Nanobody substitutions against an Oscillatoria inclusion body protein

The binder covered a surface of short strand segments and adjoining loops, together with part of the N-terminal stretch, on an inclusion body protein from Oscillatoria sp. SIO1A7. The sequence used may be one domain of that protein. All structures and binding effects here were computed, not measured, and may be mistaken.

Target sequence: MATQPIAPRTINVLTVIDAETLVKNYQNHNPKTTADKPAFVSEHPQTIHMIASTGDSIHGSDSSELRVAAYVDDIIRWRAVSISIDTSYTVELYKFTKIDDKPTVITKPREIPSSTGRYWQAVVIAGSGTETYDLSFKILDRSGTELVYLTWDPYITAIKLKNKENKKSPA

Starting nanobody (VHH, 117 residues): QVQLQESGGGLVQPGGSLRLSCAASGSISSIIRIGWYRQAPGKQRELVAAIYSTGIIRYADSVKGRFTISRDNAKNTVYLQMNSLKPEDTAVYYCTALREETLQFYWGQGTQVTVSS

Structure prediction before any mutation:
Amino acid sequence: MATQPIAPRTINVLTVIDAETLVKNYQNHNPKTTADKPAFVSEHPQTIHMIASTGDSIHGSDSSELRVAAYVDDIIRWRAVSISIDTSYTVELYKFTKIDDKPTVITKPREIPSSTGRYWQAVVIAGSGTETYDLSFKILDRSGTELVYLTWDPYITAIKLKNKENKKSPA
Amino acid sequence: QVQLQESGGGLVQPGGSLRLSCAASGSISSIIRIGWYRQAPGKQRELVAAIYSTGIIRYADSVKGRFTISRDNAKNTVYLQMNSLKPEDTAVYYCTALREETLQFYWGQGTQVTVSS
Repeated sequence: MATQPIAPRTINVLTVIDAETLVKNYQNHNPKTTADKPAFVSEHPQTIHMIASTGDSIHGSDSSELRVAAYVDDIIRWRAVSISIDTSYTVELYKFTKIDDKPTVITKPREIPSSTGRYWQAVVIAGSGTETYDLSFKILDRSGTELVYLTWDPYITAIKLKNKENKKSPA
Repeated sequence: QVQLQESGGGLVQPGGSLRLSCAASGSISSIIRIGWYRQAPGKQRELVAAIYSTGIIRYADSVKGRFTISRDNAKNTVYLQMNSLKPEDTAVYYCTALREETLQFYWGQGTQVTVSS
């Protein structure tokens, strides 16, 4: 019955990052990582765990390649946290860079300040398609010193509402 | 800030037509999506139609073929032509806009559409 979105809904994407492993492997990277020249974490994809709410994921949950079921007008929010248990490190997303030439699917992601933290937000403005972004983050120590700048390249996909005649995909 | 002013609502018989207008003012240069939501009594708001900066126009399934969204960029106005109206189209219709800079949806005050014999 109600196959249409009923109002702008929010898709929350939490990325859990193994900051300890990344600092160990990248703090002495040569040349030193900077905000403008982050290092790719492609050799350590298991350090990036992207998670969405139940029912919002269609592929790649708990991995660096999460795909969510996003429809036009949906709001996507990204935030990242360190997996470290002793709070020695914090992580902070600082840049989204579109890296393909495919048609625009989302608004340019922007950082949104809030009283409880920082997150990034975009709105889906296409009926279908996939974009690839570099999502860049930094890792800070307990004193707030920025230790490394890193990036990975997940997909961002909008899914068109399916035709009733084509009834083939459970979530 | 964006201000949205709706007009054109009213009472109409089943099968009739109405044309809603939404005039946008204020910080409008970064509006990347403008369109219409509606809310019937006791129901959640639902998308009716929208125009996006990507060139996409979207309609709710329940209005496809009966409603047409269009815009006049010179007047910063968006129109919703509603034909073949049915009692289930009765609702408050809200103009909505999305600004790229804020990524916030802005809502007008709404205009009542009533389809009744």

Residues are numbered sequentially along each chain, not by an antibody scheme. The starting nanobody, which could not be placed on the target with confidence, served as the first lead.

In round 1, I34N+I56N+R58F was predicted to boost binding greatly. The nanobody now took up a defined position, with its CDR2 residue F58 resting on target V72 and G127, and N56 lying against target I125. N34, in CDR1, made no lasting contact. An aromatic ring plausibly suited this nonpolar patch better than a charged arginine, though the three substitutions were not separated. All were carried forward in the current lead.

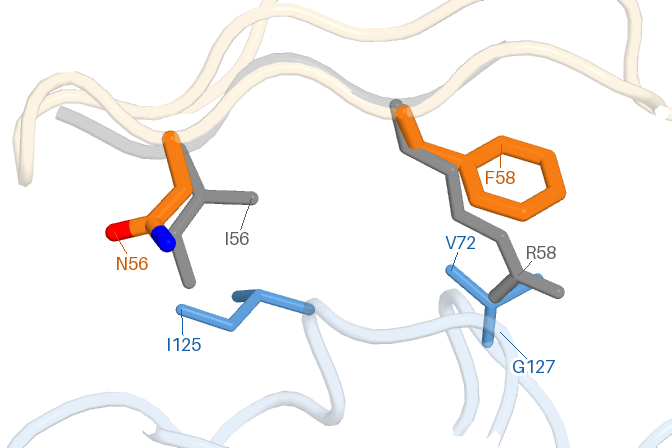
R58F and I56N near target V72, I125 and G127, with the old binder laid onto the new pose, old side chains in gray, new ones in orange and target residues in blue. In every panel, a dashed line is a polar contact in that particular model; a bond that most other predictions lack is treated as absent in the text.

Round 2 tried F58Q+T102V, which was predicted to diminish binding. Binder Q58 kept the contact with target V72, reached I125 and A126, and hydrogen-bonded to the backbone of G127. In CDR3, V102 lost the faint contact that threonine had made with target Q121. The new hydrogen bond may have been poor compensation for a flat ring, but either substitution could have contributed. The lead was unchanged.

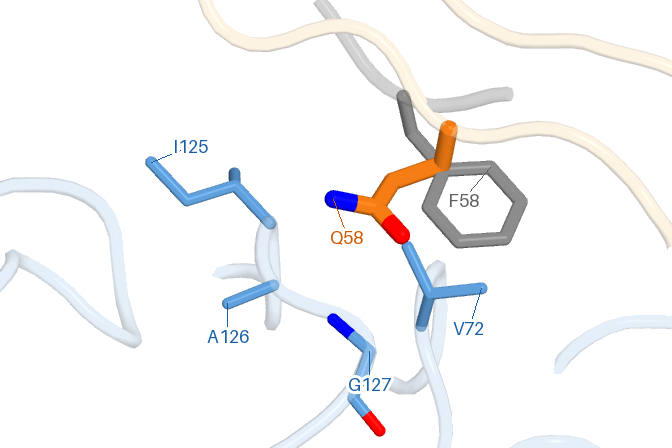
F58Q beside target V72, I125, A126 and G127.

S30G+Q104R, in round 3, was predicted to be neutral. Neither binder position, one in CDR1 and one in CDR3, held a steady target contact before or after. That probably explained why removing a small side chain and adding a positive charge mattered so little. The pair was not kept.

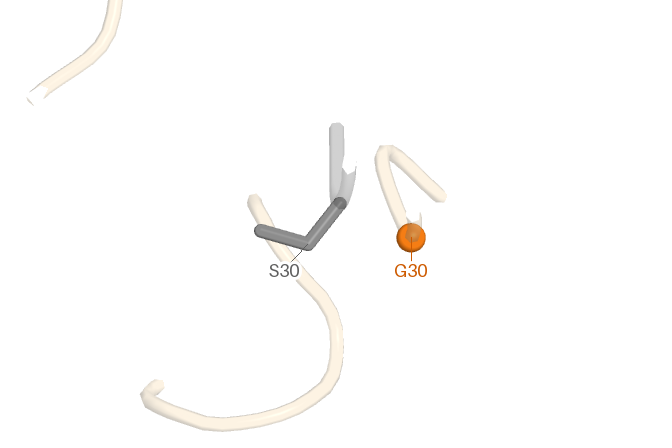
S30G, with no target residue close enough to be drawn.

Round 4 brought F58L+E101F, predicted to be deleterious. Binder L58 lay against target V72 and A126 instead of V72 and G127, while F101 in CDR3 traded a marginal contact with target I112 for packing on R110. Binder N56 gained a hydrogen bond to the target's I125 backbone, but framework L47 lost its contacts with target V72 and D73. That loss may have outweighed the gains, and the lead stayed as it was.

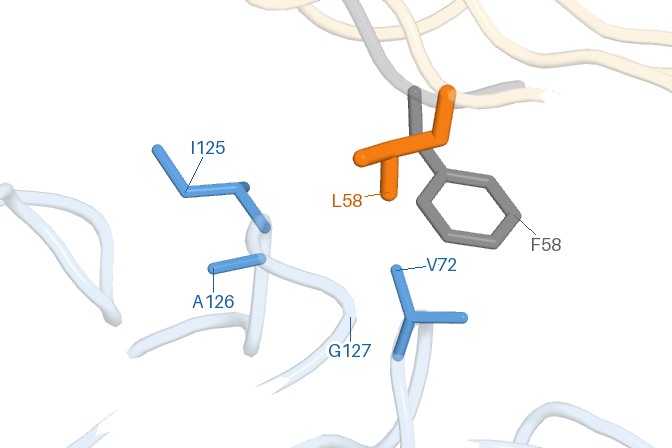
F58L among target V72, I125, A126 and G127.

For F58H+F105W in round 5, the prediction was essentially no change in binding. Binder H58 retained target V72 but not G127. In CDR3, W105 kept the phenylalanine's contacts with target P8 and D73 and extended to I75. Both positions remained aromatic, which may be why they tolerated the change, although a loss at one could have offset a gain at the other. Neither substitution was adopted.

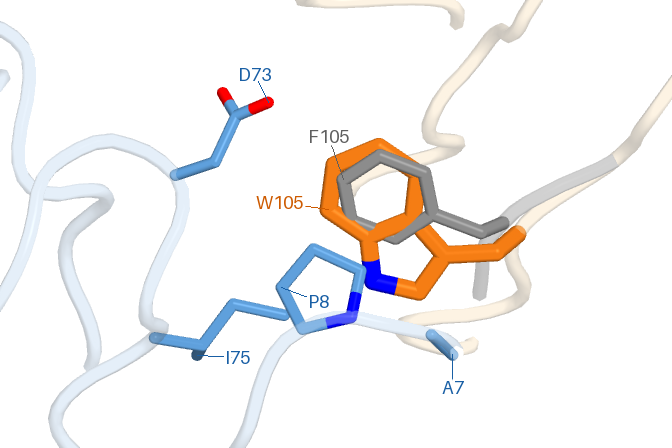
F105W with target A7, P8, D73 and I75.

Round 6 tested T54V+F105W and was predicted to be neutral as well. In CDR2, V54 only grazed target I125, as the similarly shaped threonine had. Binder W105 met target P8 and D73, this time without I75. These two rounds suggested that the site had room for a larger ring but gained nothing clear from it. The current lead remained the design from round 1.

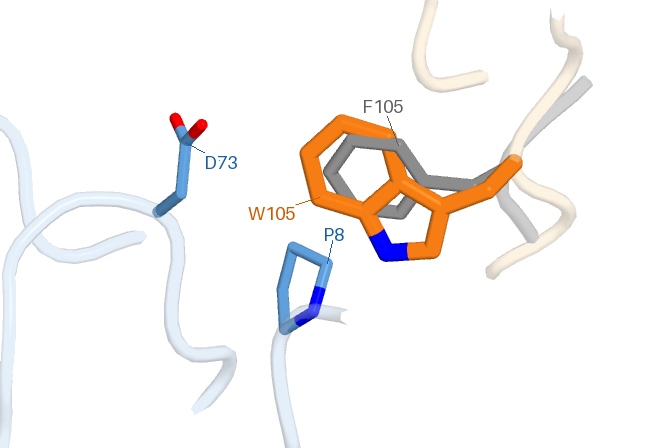
F105W against target P8 and D73.

In round 7, R33G+R99I was predicted to be beneficial. Glycine gave up the salt bridge between CDR1 residue R33 and target D73, and position 99 in CDR3 had no steady contact as either residue. The nanobody shifted on the target. Its I32 came to rest on target T107, and its E100 and L103 formed backbone hydrogen bonds to target R110 and Q121, respectively. Binder F58 lost target G127, and L103 lost I75. Removing two long, charged side chains may have let CDR3 settle against the target's strands, and the salt bridge was evidently dispensable in this arrangement. The variant became the current lead.

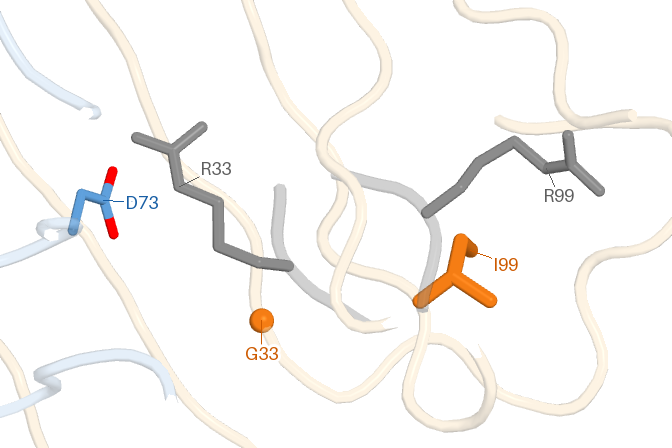
R33G and R99I, shown with target D73.

N56D+F105V, in round 8, was predicted to diminish binding sharply, and no reliable pose emerged. In the lead, binder N56 had hydrogen-bonded to the backbone of target T104 and touched I125, while F105 had spanned target P8, D73, I75 and V123. Aspartate lacks the amide hydrogens that can donate to a backbone carbonyl, and valine is probably too short to cover so broad a patch. Either could account for the result, and both were discarded.

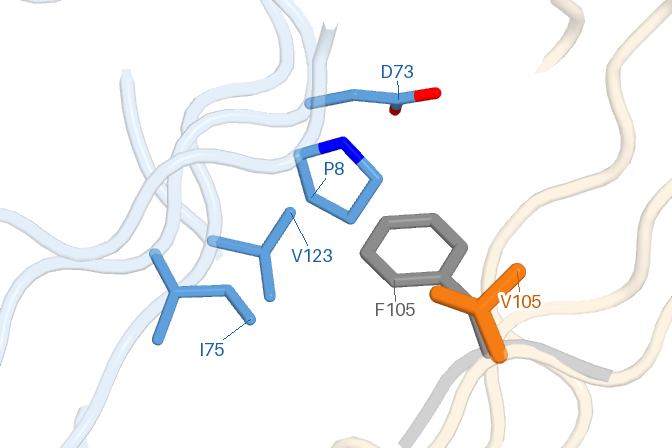
F105V laid onto the earlier design's pose, near target P8, D73, I75 and V123.

Round 9 combined Y52F+E101L+L103M, which was predicted to be strongly deleterious. In CDR2, F52 still lay on target V72 and I125 but lacked the hydroxyl that had bonded to D73. Binder L103 had fitted against target R110, Q121, A122 and V123, with a backbone hydrogen bond to Q121, whereas methionine kept only packing on Q121. L101 lost slight contacts with target R110 and I112. The pose moved, costing binder E100 its bond to target R110 and binder F105 its contact with V123. CDR2 and CDR3 both appeared to have loosened, and the lead was retained.

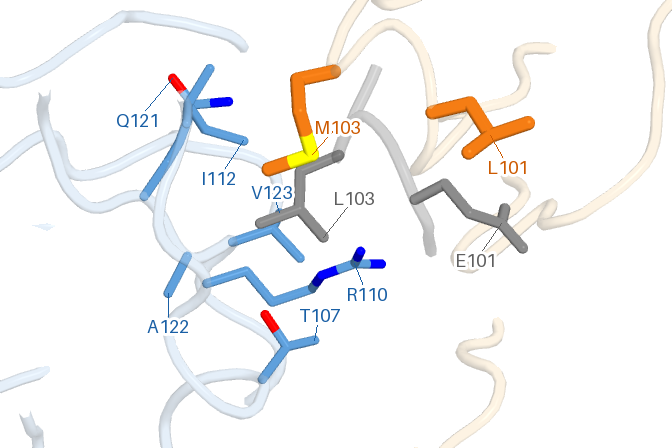
L103M and E101L near target R110, I112, Q121, A122 and V123.

A large drop in binding was predicted for Y52W+T54S in round 10. The variant could not be docked convincingly. Tryptophan is bulkier than the binder's Y52 and has no hydroxyl to offer target D73, while serine lacks the methyl group with which binder T54 may have packed on target I125. These were plausible causes, but the pair could not be disentangled and was dropped.

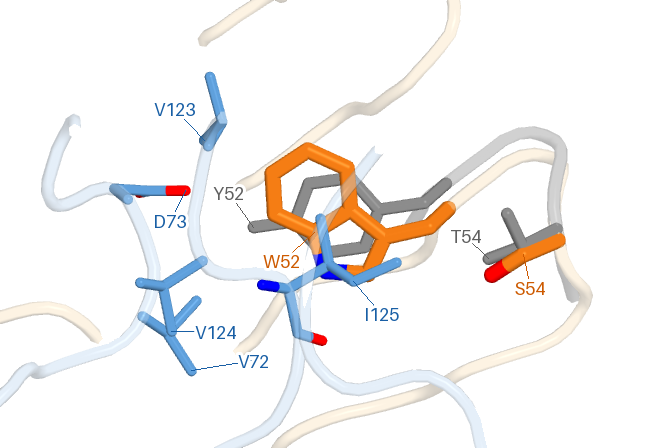
Y52W and T54S with target V72, D73, V123, V124 and I125.

Round 11 exchanged two CDR3 side chains with L103F+F105L, and binding was predicted to diminish greatly. The binder's position became uncertain even though its composition was the same. Leucine had suited the target's R110 and Q121 to V123 site, and phenylalanine the patch around P8 and I75. The result suggested that at least one of these sites needed a particular shape as well as hydrophobicity. The lead did not change.

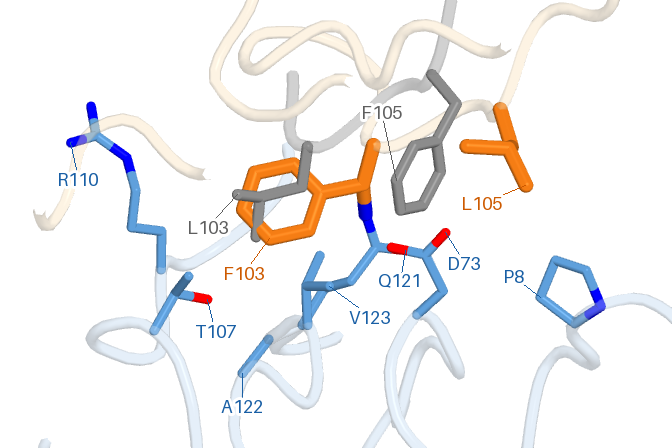
L103F and F105L beside target P8, D73, R110, Q121 and V123.

In round 12, L98P+E101L was predicted to be highly deleterious, again without a trustworthy pose. Binder L98, early in CDR3, had rested on target V123, whereas E101 had only brushed R110 and I112. Proline both shortens the side chain and restricts the backbone, so it may have distorted the loop. E101L was also present in round 9, however, and could not be cleared of blame. Neither was kept.

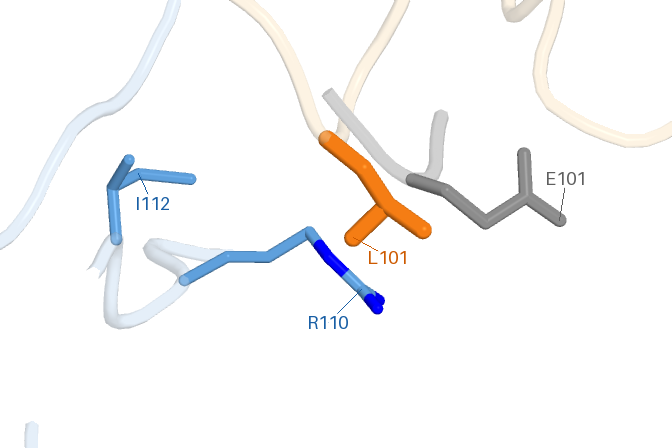
E101L laid onto the earlier design's pose, near target R110 and I112.

Y52R+F58Y, tried in round 13, was predicted to diminish binding severely. Binder R52 formed a salt bridge with target D73 and kept I125 but lost V72. Binder Y58 touched target V72, G127 and L161. As the nanobody moved, its I32 left target T107, and its T54 and N56 stopped packing on I125. Pairing the charge of D73 seemed not to repay the disturbed fit, and the lead stood.

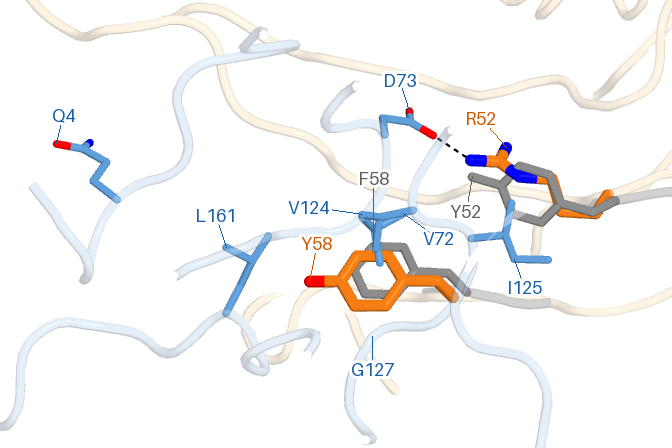
Y52R and F58Y with target V72, D73, I125, G127 and L161.

Round 14 introduced I28T+T54V, which was predicted to boost binding. Position 28 in CDR1 made no steady contact before or after, and binder V54 touched target I125 more lightly than threonine had. Elsewhere, framework Y37 gained packing on target D73. The contacts at the substituted positions did not explain the improvement. T54V had been part of a neutral pair in round 6, but on a different lead, so credit could not be assigned. Both substitutions entered the current lead.

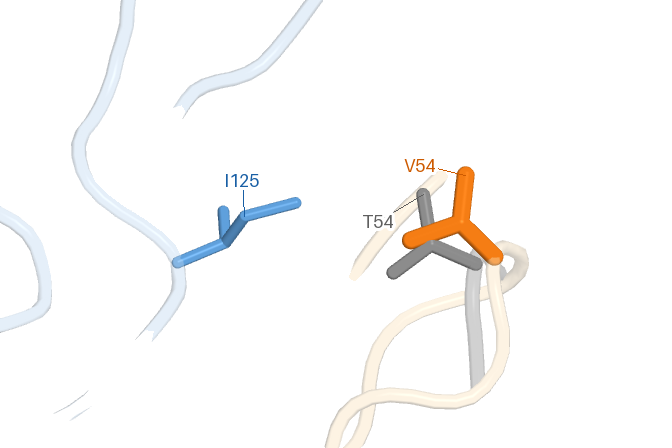
T54V next to target I125.

For round 15, Y52W+F58Y was predicted to be markedly deleterious. Binder W52 preserved the packing on target V72 and I125 without the hydrogen bond to D73. Binder Y58 kept target V72 but lost G127, which F58 had regained in the current lead. As in round 9, an aromatic ring at position 52 did not seem sufficient, although the added hydroxyl at 58 may also have been costly. The pair was set aside.

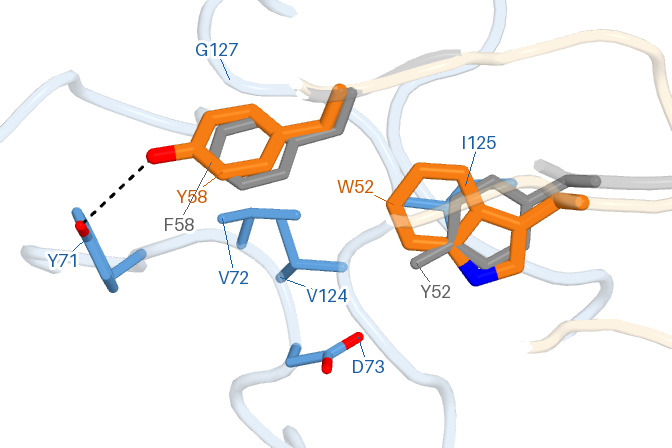
Y52W and F58Y near target Y71, V72, D73, I125 and G127.

In round 16, Y52D+F58I was predicted to diminish binding greatly, leaving no well-defined complex. It removed both CDR2 rings that had lain on target V72. In the lead's pose, aspartate would also have put a negative charge near target D73, where tyrosine had made a hydrogen bond. Lost packing and charge repulsion were both reasonable explanations. The current lead was kept.

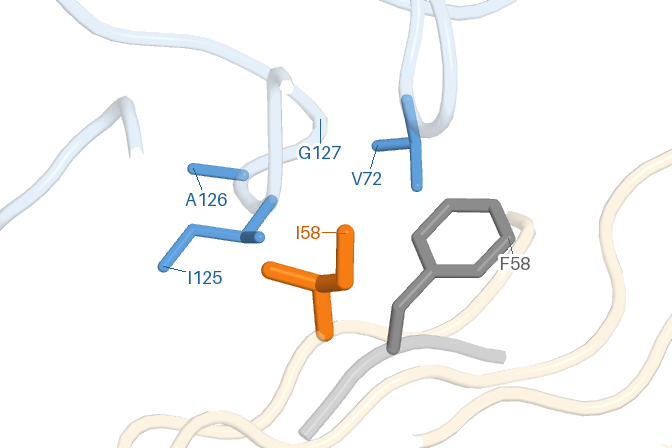
F58I with target V72, I125, A126 and G127.

E100I+L103S, in round 17, was predicted to be strongly deleterious. Binder I100, replacing a glutamate that had only skimmed target R110, took over the packing on Q121, A122 and V123 and the backbone hydrogen bond to Q121. Binder S103 bonded to target R77 instead. In the shifted pose, binder I32 reached target V123, but Y37 lost D73 and N56 lost its hydrogen bonds to the T104 and I125 backbones. Filling the leucine's site from another loop position apparently pulled the rest of the interface out of register. The variant was not adopted.

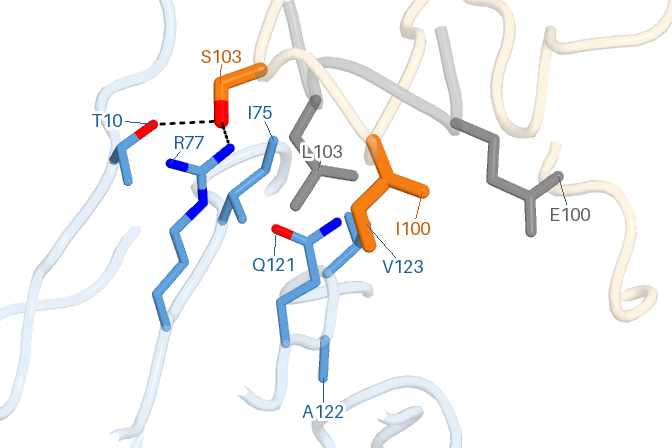
L103S and E100I near target R77, Q121, A122 and V123, with the old binder laid onto the new pose.

The best design overall was the lead from round 14, carrying I28T+R33G+I34N+T54V+I56N+R58F+R99I. It was predicted to bind far better than the starting nanobody, and its interface was modelled with confidence.

Final sequence: QVQLQESGGGLVQPGGSLRLSCAASGSTSSIIGNGWYRQAPGKQRELVAAIYSVGNIFYADSVKGRFTISRDNAKNTVYLQMNSLKPEDTAVYYCTALIEETLQFYWGQGTQVTVSS

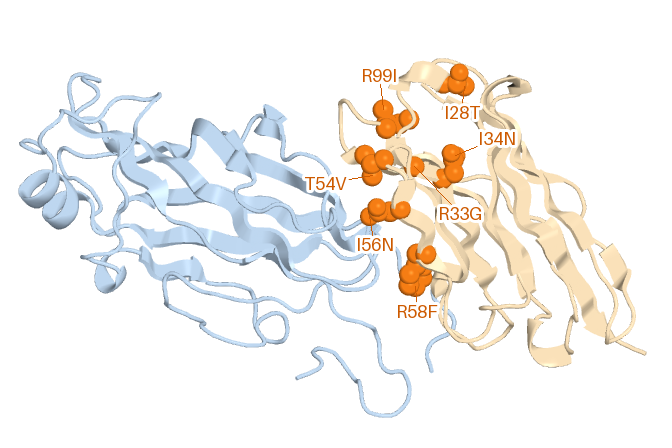
The whole final complex, with the target in pale blue, the binder in pale orange and side chains that differ from the start as orange spheres.

The predictions favored a binder that covered the target's nonpolar V72, V123 and I125 while offering uncharged hydrogen-bonding groups to D73. In CDR2, that meant Y52 for both packing and its hydroxyl, N56 for the target's T104 and I125 backbones, and a ring at 58, with phenylalanine retained and histidine tolerated in one pairing. In CDR3, it meant L98 on target V123, L103 against target R110 and Q121 to V123, and a large aromatic at 105 over target P8, D73, I75 and V123. The framework also contributed: binder Y37 bonded to target D73, L47 lay on V72, D61 formed a salt bridge with K160, and Q44, R45 and W107 met I6, P5 and P8, respectively.

The predictions disfavored variants that replaced binder Y52 or L103, removed the ring at 58 or 105, or placed aspartate at 56, proline at 98 or a large hydrophobic residue at 101. None of these changes was tested alone, so each warning is an inference. Salt bridges to target D73 did not accompany the better predictions, and new local contacts were of little value when established ones elsewhere were lost.